# Tuning a nanobody against a Kaistia PH domain-containing protein

The target is a PH domain-containing protein from Kaistia, possibly just one domain of it: MDVLELLGALHNALQAGASVDDTESWMQAFGAIRREIEADPKSDKYDIETLDVLAGKLATLIAELEAGRPEPDFKPARTWVAALGAAVHRRRS

The starting nanobody, numbered sequentially along its chain: DVQLQESGGGLVQAGGSLRLSCAASGSIAKILFMGWWRQAPGKEREFVARIDVNGNTKLADSVKGRFTISIDSAENTLALQMNRLKPEDTAVYYCFANKYGEYWGQGTQVTVSS

Structure prediction before any mutation:
Amino acid sequence: MDVLELLGALHNALQAGASVDDTESWMQAFGAIRREIEADPKSDKYDIETLDVLAGKLATLIAELEAGRPEPDFKPARTWVAALGAAVHRRRS
Amino acid sequence: DVQLQESGGGLVQAGGSLRLSCAASGSIAKILFMGWWRQAPGKEREFVARIDVNGNTKLADSVKGRFTISIDSAENTLALQMNRLKPEDTAVYYCFANKYGEYWGQGTQVTVSS
């Protein structure tokens, strides 16, 4: 699956109403995205730094869901997925 | 890909302590999750402990208060400190990492004698 497709799917999955049962698929998608970006010779420092920030935001969201927080905050992870998608798209256009 | 190598297993008397280590290829500072699972004879592999990229930890209820998971960034290793060991802790302990997917070590035997 292309990295832009993986990013779009992850962005769509990170929505209010998602549950702890969805987190395994998020972890798999993030791993695939990281592999594609780190292996791509066109990736720059911004792409790598954005991956690192997204990892932190995703880990925080997963922890909130596992703890049963009543209103998990999906916005930080969604925002950084979108930022990474824009960066990858700009690099290809 | 990520290669994981466990060390520190062995035979210990009940009430004793062991420290397991897991060395990883490449930096572990940015890995989403790393952790430990174990498998006793005739049982399914079970979760023991996990640490995420932010340093937050989760432990199985059966080991809370006895086991501690940590990352040593200087040594690029994941550690599991196991205190007040019980015969029920006897198992092969596997290091686990989620980086480009799921990666597992070969396992290290921990045997706790009564």
């Amino acid at each position: 699956m292309d990295v832009l497709e993986l990013l779009g799917a992850l962005h769509n999955a990170l929505q209010a109403g998602a549950s702890v049962d969805d987190t395994e698929s998020w972890m798999q998608a993030f791993g695939a995205i990281r592999r594609e970006i780190e292996a791509d010779p066109k990736s720059d420092k911004y792409d790598i730094e954005t991956l690192d920030v997204l990892a932190g935001k995703l880990a925080t969201l997963i922890a909130e869901l596992e703890a049963g927080r009543p209103e998990p905050d999906f916005k930080p992870a969604r925002t950084w997925v979108a930022a990474l998608g824009a960066a990858v798209h700009r690099r290809r256009s | 890909d990520v290669q994981l190598q466990e060390s520190g297993g062995g035979l210990v008397q009940a009430g004793g302590s062991l420290r397991l280590s897991c060395a990883a290829s490449g930096s572990i500072a940015k890995i989403l999750f790393m952790g430990w699972w174990r498998q006793a004879p005739g049982k399914e592999r079970e979760f023991v402990a996990r640490i995420d990229v932010n340093g937050n930890t989760k432990l199985a209820d059966s080991v809370k208060g006895r086991f501690t998971i940590s990352i040593d960034s200087a040594e690029n290793t994941l550690a599991l400190q196991m205190n007040r060991l019980k015969p029920e802790d006897t198992a092969v302990y596997y290091c686990f990492a989620n980086k480009y997917g799921e990666y597992w070590g070969q396992g290290t035997q921990v045997t706790v004698s009564s």

All structures and substitution effects here are computed predictions, not measurements.

## The target's acidic side chains

What do K58R and E102K do? The binder's Lys58 only grazes target Glu66, while its Glu102 sits near a like charge, target Glu24.

Prediction: Binding is improved, and this design becomes the incumbent. Arg58 forms a salt bridge with Glu66, and Lys102 forms another with Glu24. Better charge matching probably helps, though neither substitution can be credited alone.

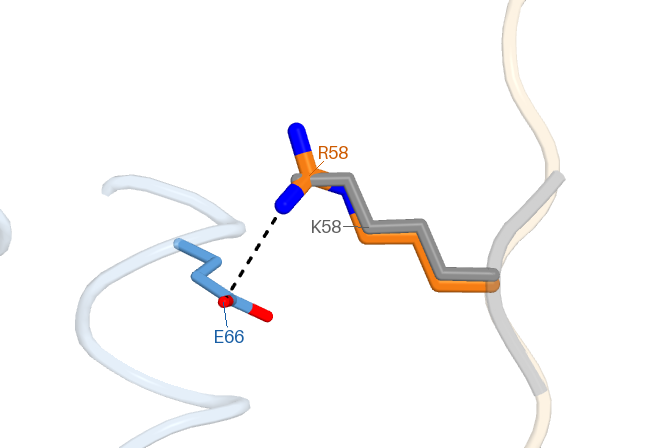
K58R beside target Glu66, with the old side chain gray, the new one orange and target residues blue. In every panel, a dashed line is a polar contact in that particular model; only those that persist from model to model count as bonds in the text.

What about K30E with R50Y? The binder's Lys30 pairs with target Asp52 and makes a backbone hydrogen bond to target Arg34; its Arg50 pairs with target Glu66.

Prediction: Binding is greatly reduced. The pose shifts, Glu30 finds no stable partner, and Tyr50 meets target Ala63 and Glu64. Giving up two salt bridges is the likely cost.

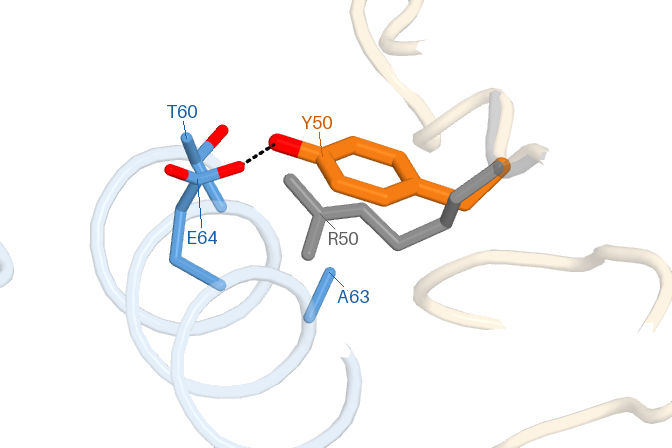
R50Y near target Thr60, Ala63 and Glu64, with the old binder overlaid on the new pose.

## Around the target's Met27 and Ala59

How do I31Y, D52F and K99Y fare? The binder's Asp52 rests on target Ala59, its Ile31 brushes target Arg34, and its Lys99 skims Arg34 and neighbouring Gly31.

Prediction: Binding is sharply reduced, with no reliable pose. Three new rings may crowd the interface, but the cause is unresolved.

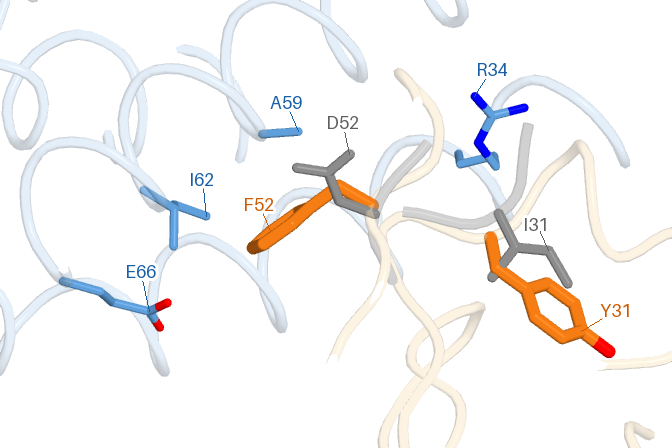
D52F and I31Y with target Arg34, Ala59, Ile62 and Glu66.

What happens with L32N alone? The binder's Leu32 lies against target Met27, Ala55 and Ala59.

Prediction: A large reduction in binding follows, and the pose becomes uncertain. Asparagine is about leucine's size but polar, suggesting that this patch needs a hydrophobic partner.

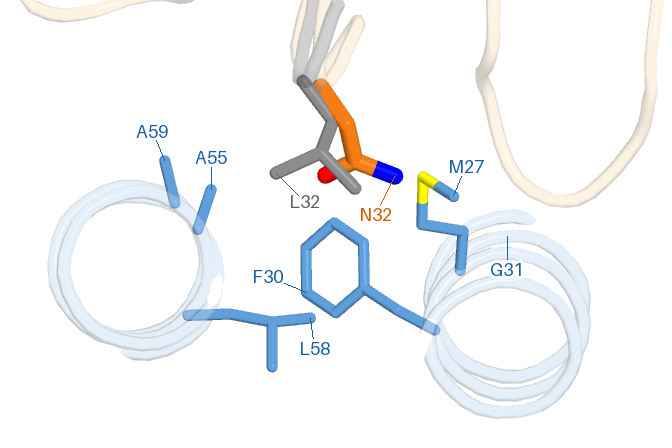
L32N, overlaid on the earlier pose, among target Met27, Phe30, Ala55 and Ala59.

And N98F? The binder's Asn98 makes only glancing contact with target Met27.

Prediction: Binding is improved, and Phe98 joins the incumbent. Its ring settles against target Met27 and Gln28, probably burying surface that the small amide left uncovered.

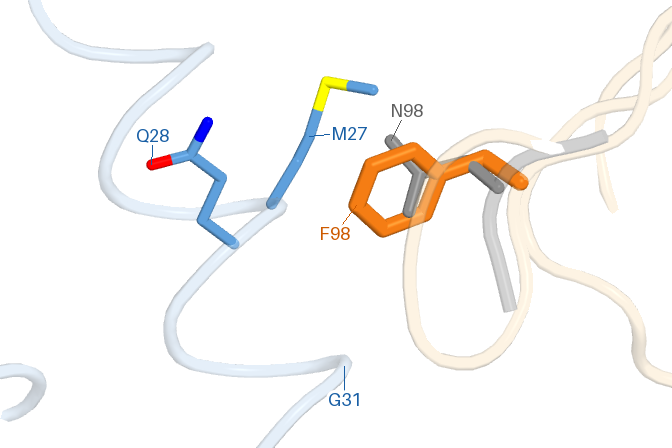
N98F with target Met27, Gln28 and Gly31.

What comes of F98E with K99Y? The binder's Phe98 covers target Met27 and Gln28, and its Lys99 now leans on target Arg34.

Prediction: Binding is reduced. Tyr99 gains a hydrogen bond to target Glu38, but Glu98 loses Gln28 and brings negative charge near target Glu24, which plausibly outweighs the gain.

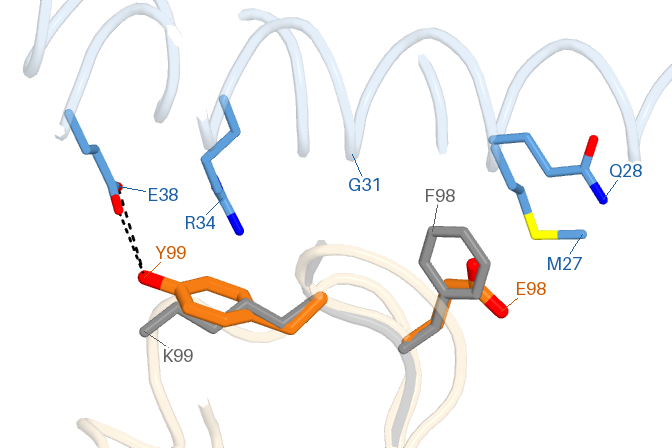
K99Y and F98E with target Met27, Gln28, Arg34 and Glu38.

How does L32Y with Y103D compare? The binder's Leu32 contacts target Met27 and Ala55, and its Tyr103 hydrogen-bonds to target Arg35.

Prediction: Binding is much reduced, and no dependable pose emerges. A hydroxyl may suit the hydrophobic patch poorly, though Asp103 could equally be responsible.

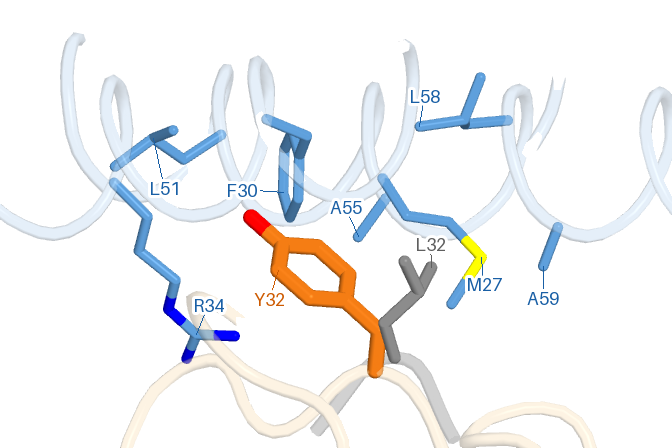
L32Y, overlaid on the earlier pose, near target Met27, Phe30, Ala55 and Leu58.

What about L32I, F33Y and K99P? The binder's Leu32 touches target Met27 and Ala55, its Phe33 touches Met27 and Ile62, and its Lys99 touches Arg34.

Prediction: Binding is heavily reduced, and the nanobody docks differently. Tyr33 keeps the old partners, but Ile32 contacts only target Ala59, and Pro99 lands on target Phe30 and Ala55. Proline may reshape CDR3.

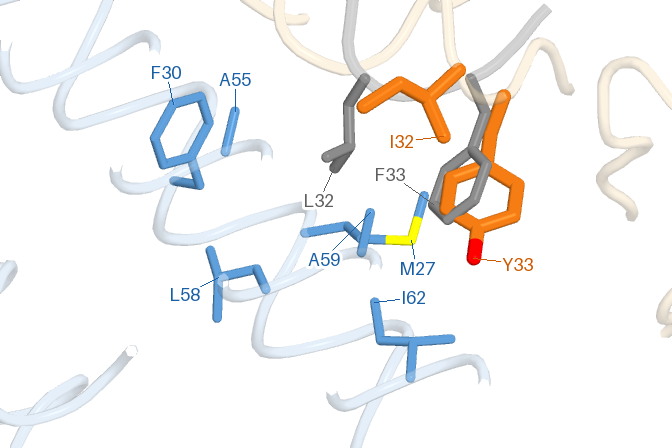
L32I and F33Y with target Met27, Ala55, Ala59 and Ile62.

## The target's Arg34, Arg35 and Glu38

What do F98P, Y100T and Y103F do? The binder's Phe98 covers target Met27 and Gln28. Its Tyr100 lies across target Arg34, Arg35 and Glu38, hydrogen-bonding to Glu38, while its Tyr103 bonds to Arg35.

Prediction: Binding is greatly reduced, leaving no trustworthy pose. Removing two rings and Tyr103's hydroxyl together may strip too much from CDR3.

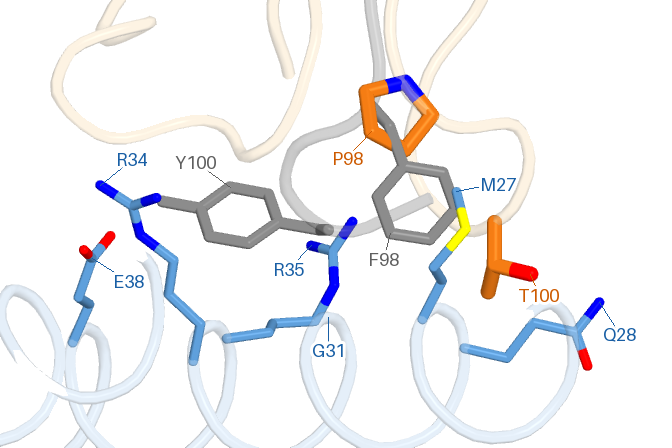
Y100T and F98P, overlaid on the earlier pose, with target Met27, Arg34, Arg35 and Glu38.

How do I31Y and Y100W fare? The binder's Ile31 just reaches target Arg34, and its Tyr100 spans Arg34, Arg35 and Glu38.

Prediction: There is a steep reduction in binding. Tyr31 makes no lasting contact, Trp100 retains only Arg35, and the binder's Tyr103 loses its hydrogen bond. The larger ring may fit poorly, though Tyr31 is not ruled out.

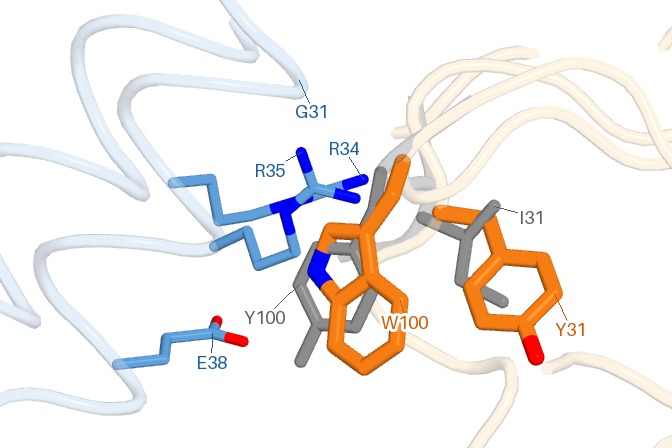
Y100W and I31Y with target Arg34, Arg35 and Glu38.

What follows from K30A with Y103W? The binder's Lys30 engages target Asp52 and Arg34, and its Tyr103 bonds to target Arg35.

Prediction: Binding is strongly reduced. Ala30 keeps the backbone bond to Arg34 but loses Asp52, Trp103 hardly reaches Arg35, and the binder's Arg58 loses its salt bridge to target Glu66. The missing charge pairs probably contribute.

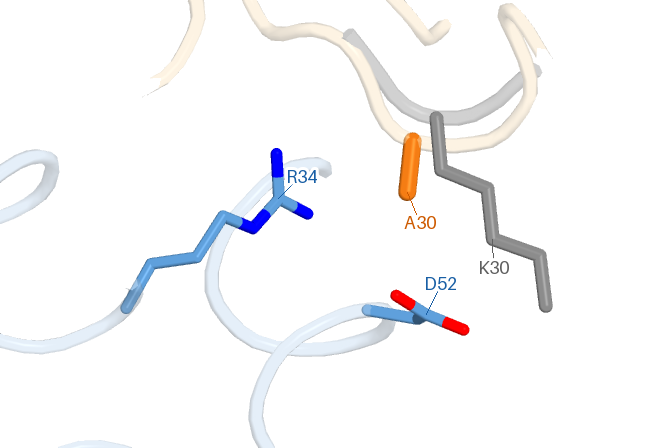
K30A with target Arg34 and Asp52.

What of K30R, F98W and Y100T? The binder's Lys30 contacts target Asp52 and Arg34, its Phe98 contacts Met27 and Gln28, and its Tyr100 contacts Arg34, Arg35 and Glu38.

Prediction: Binding is far reduced. Arg30 adds a salt bridge to Glu38 and Trp98 keeps both partners, while Thr100 touches only Arg35. These contacts do not clearly explain so large a loss.

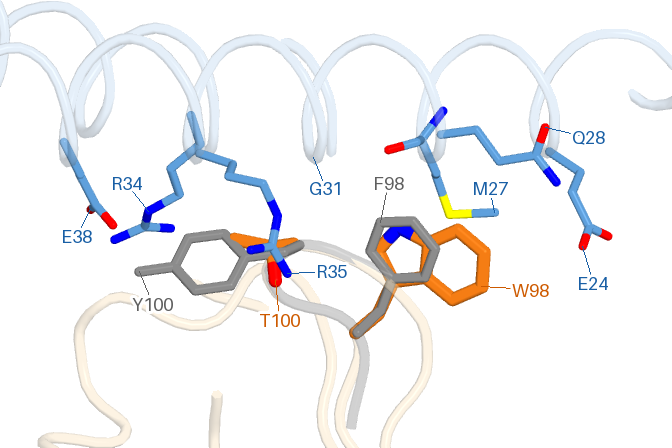
Y100T and F98W with target Met27, Gln28, Arg34, Arg35 and Glu38.

And L32F, Y100L and Y103N? The binder's Leu32 meets target Met27 and Ala55, its Tyr100 spans Arg34, Arg35 and Glu38, and its Tyr103 bonds to Arg35.

Prediction: Binding is sharply reduced, without a credible pose. Losing both tyrosines may matter, but no substitution is isolated.

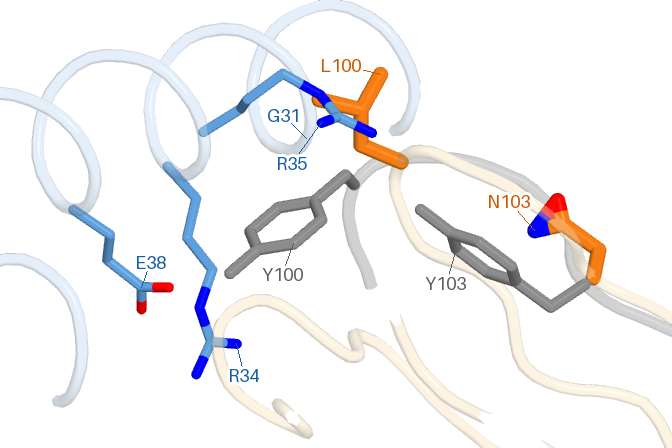
Y100L and Y103N, overlaid on the earlier pose, with target Arg34, Arg35 and Glu38.

What does K30R do by itself? The binder's Lys30 pairs with target Asp52 and bonds through the backbone to target Arg34.

Prediction: Binding is essentially unchanged, so the incumbent stays. Arg30 bridges to both Asp52 and target Glu38, but nearness to the positive Arg34 may cancel the benefit.

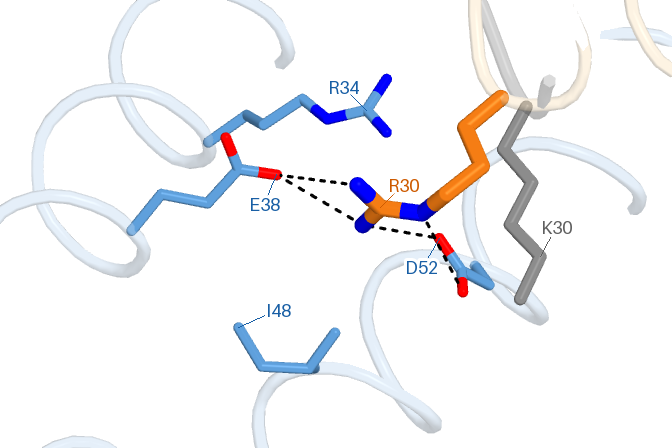
K30R with target Arg34, Glu38, Ile48 and Asp52.

## The binder's CDR loops along the target helices

How do D52N and K99N compare? The binder's Asp52 sits on target Ala59, and its Lys99 on target Arg34.

Prediction: Binding is greatly reduced, and the pose is unresolved. Neither old residue forms a salt bridge with the target, so the contacts offer little explanation.

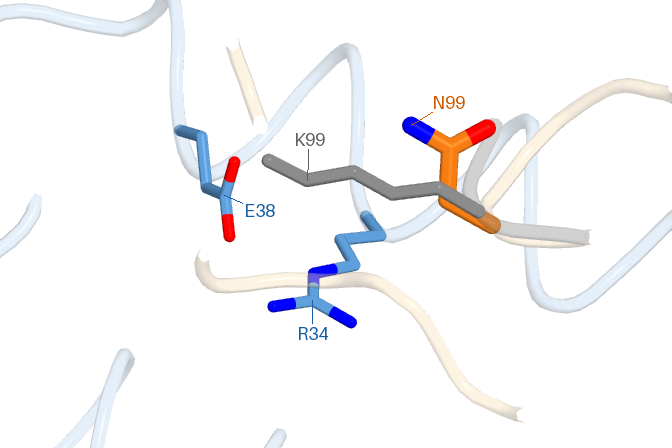
K99N, overlaid on the earlier pose, with target Arg34 and Glu38.

What happens with K102G? The binder's Lys102 forms a salt bridge with target Glu24.

Prediction: This single substitution leaves binding much reduced, with no convincing pose. The starting design docks without that bridge, so glycine's flexibility may also unsettle CDR3.

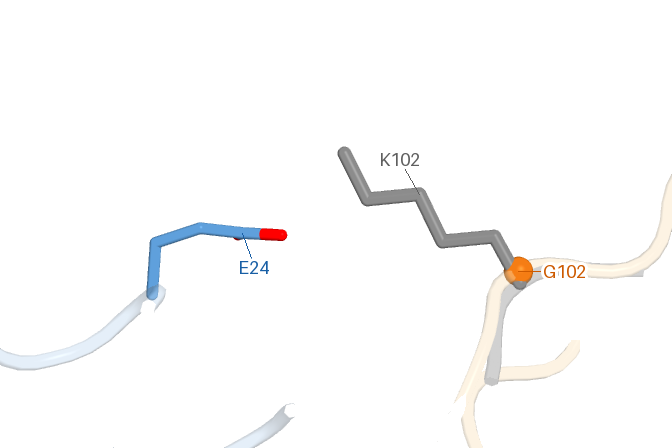
K102G, overlaid on the earlier pose, beside target Glu24.

What about K30R, I31M and K99Y? The binder's Lys30 pairs with target Asp52, and it, Ile31 and Lys99 all touch target Arg34, Ile31 only faintly.

Prediction: Binding is improved, and all three enter the incumbent. Arg30 bridges target Glu38 and Asp52, while Tyr99 lies against Arg34 and hydrogen-bonds to Glu38. Met31 has no consistent contact, and the binder's Tyr103 loses its bond to target Arg35. Since K30R alone was neutral, Tyr99 is a plausible contributor, though unproven.

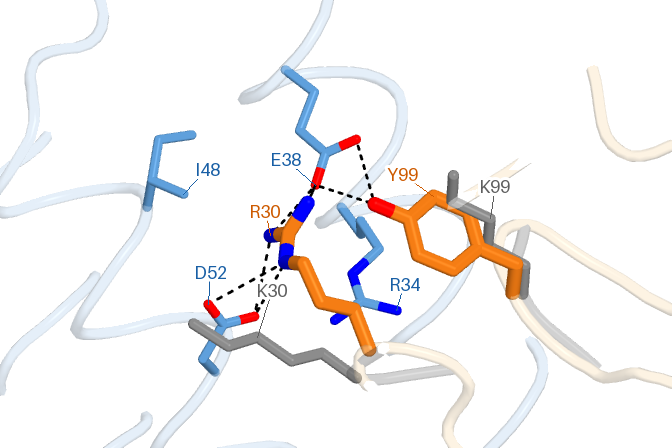
K30R and K99Y with target Arg34, Glu38 and Asp52.

What does Y100T do here? The binder's Tyr100 still spans target Arg34, Arg35 and Glu38.

Prediction: Binding is about unchanged, and the incumbent stands. Thr100 keeps both arginines, and the binder's Phe98 picks up target Gly31. Losing Glu38 may be tolerable because the binder's Arg30 and Tyr99 now engage it.

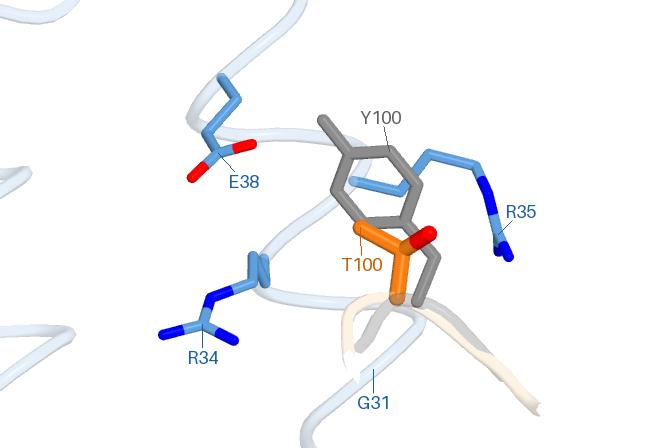
Y100T with target Gly31, Arg34, Arg35 and Glu38.

How do L32F, M34I and Y100T fare? The binder's Leu32 contacts target Met27, Ala55 and Ala59, its Met34 has no regular partner, and its Tyr100 spans target Arg34, Arg35 and Glu38.

Prediction: Binding stays roughly unchanged, so none is kept. Phe32 additionally reaches target Phe30, Leu58 and Ile62, but the binder's Phe33 loses Ile62, perhaps offsetting the gain. Thr100 hydrogen-bonds to Arg35, and Ile34 makes no stable contact.

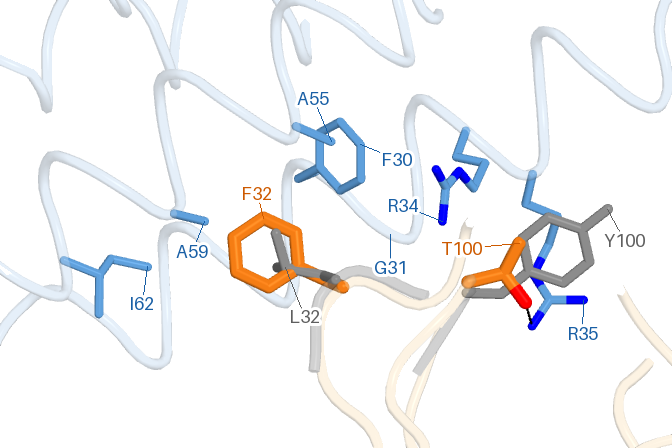
L32F and Y100T with target Phe30, Arg34, Arg35, Ala55 and Ile62.

## What the target wants

The best design carries K30R, I31M, K58R, N98F, K99Y and E102K, with a confidently modelled interface and predicted binding greatly improved over the start: DVQLQESGGGLVQAGGSLRLSCAASGSIARMLFMGWWRQAPGKEREFVARIDVNGNTRLADSVKGRFTISIDSAENTLALQMNRLKPEDTAVYYCFAFYYGKYWGQGTQVTVSS

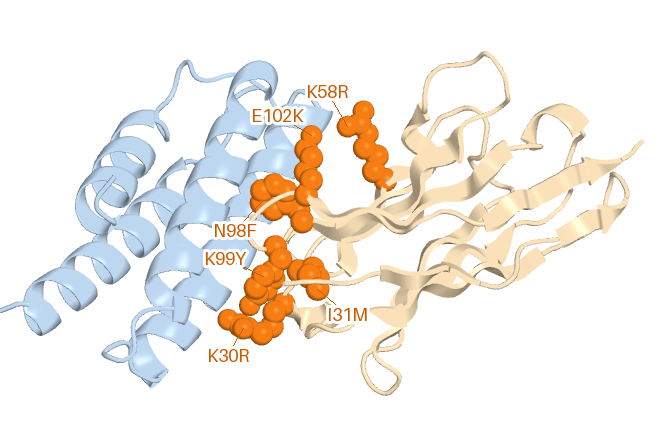
The final complex, with the target pale blue, the binder pale orange and side chains that differ from the start as orange spheres.

The predictions favor a hydrophobic centre, with the binder's Leu32, Phe33 and Phe98 sharing target Met27 and extending to Gln28, Ala55, Ala59 and Ile62. Phenylalanine at binder position 32 can be tolerated, but asparagine is not.

Around that centre, they favor positive binder side chains facing target acids: lysine or arginine at 30 for Asp52, arginines at 50 and 58 for Glu66, and lysine at 102 for Glu24. The binder's Tyr99 and Tyr100 cover target Arg34 and Glu38, and threonine can serve at 100 when Arg30 and Tyr99 are present. The binder's Asp1 pairs with target Arg35, while its Asp52, Val53 and Asn54 line the target helix from Ala55 to Thr60.

The predictions argue against glycine at binder position 102. Less certainly, because these came in combinations, they disfavor acids at binder positions 30 and 98, prolines in CDR3, and replacing the binder's Asp52 or Tyr103.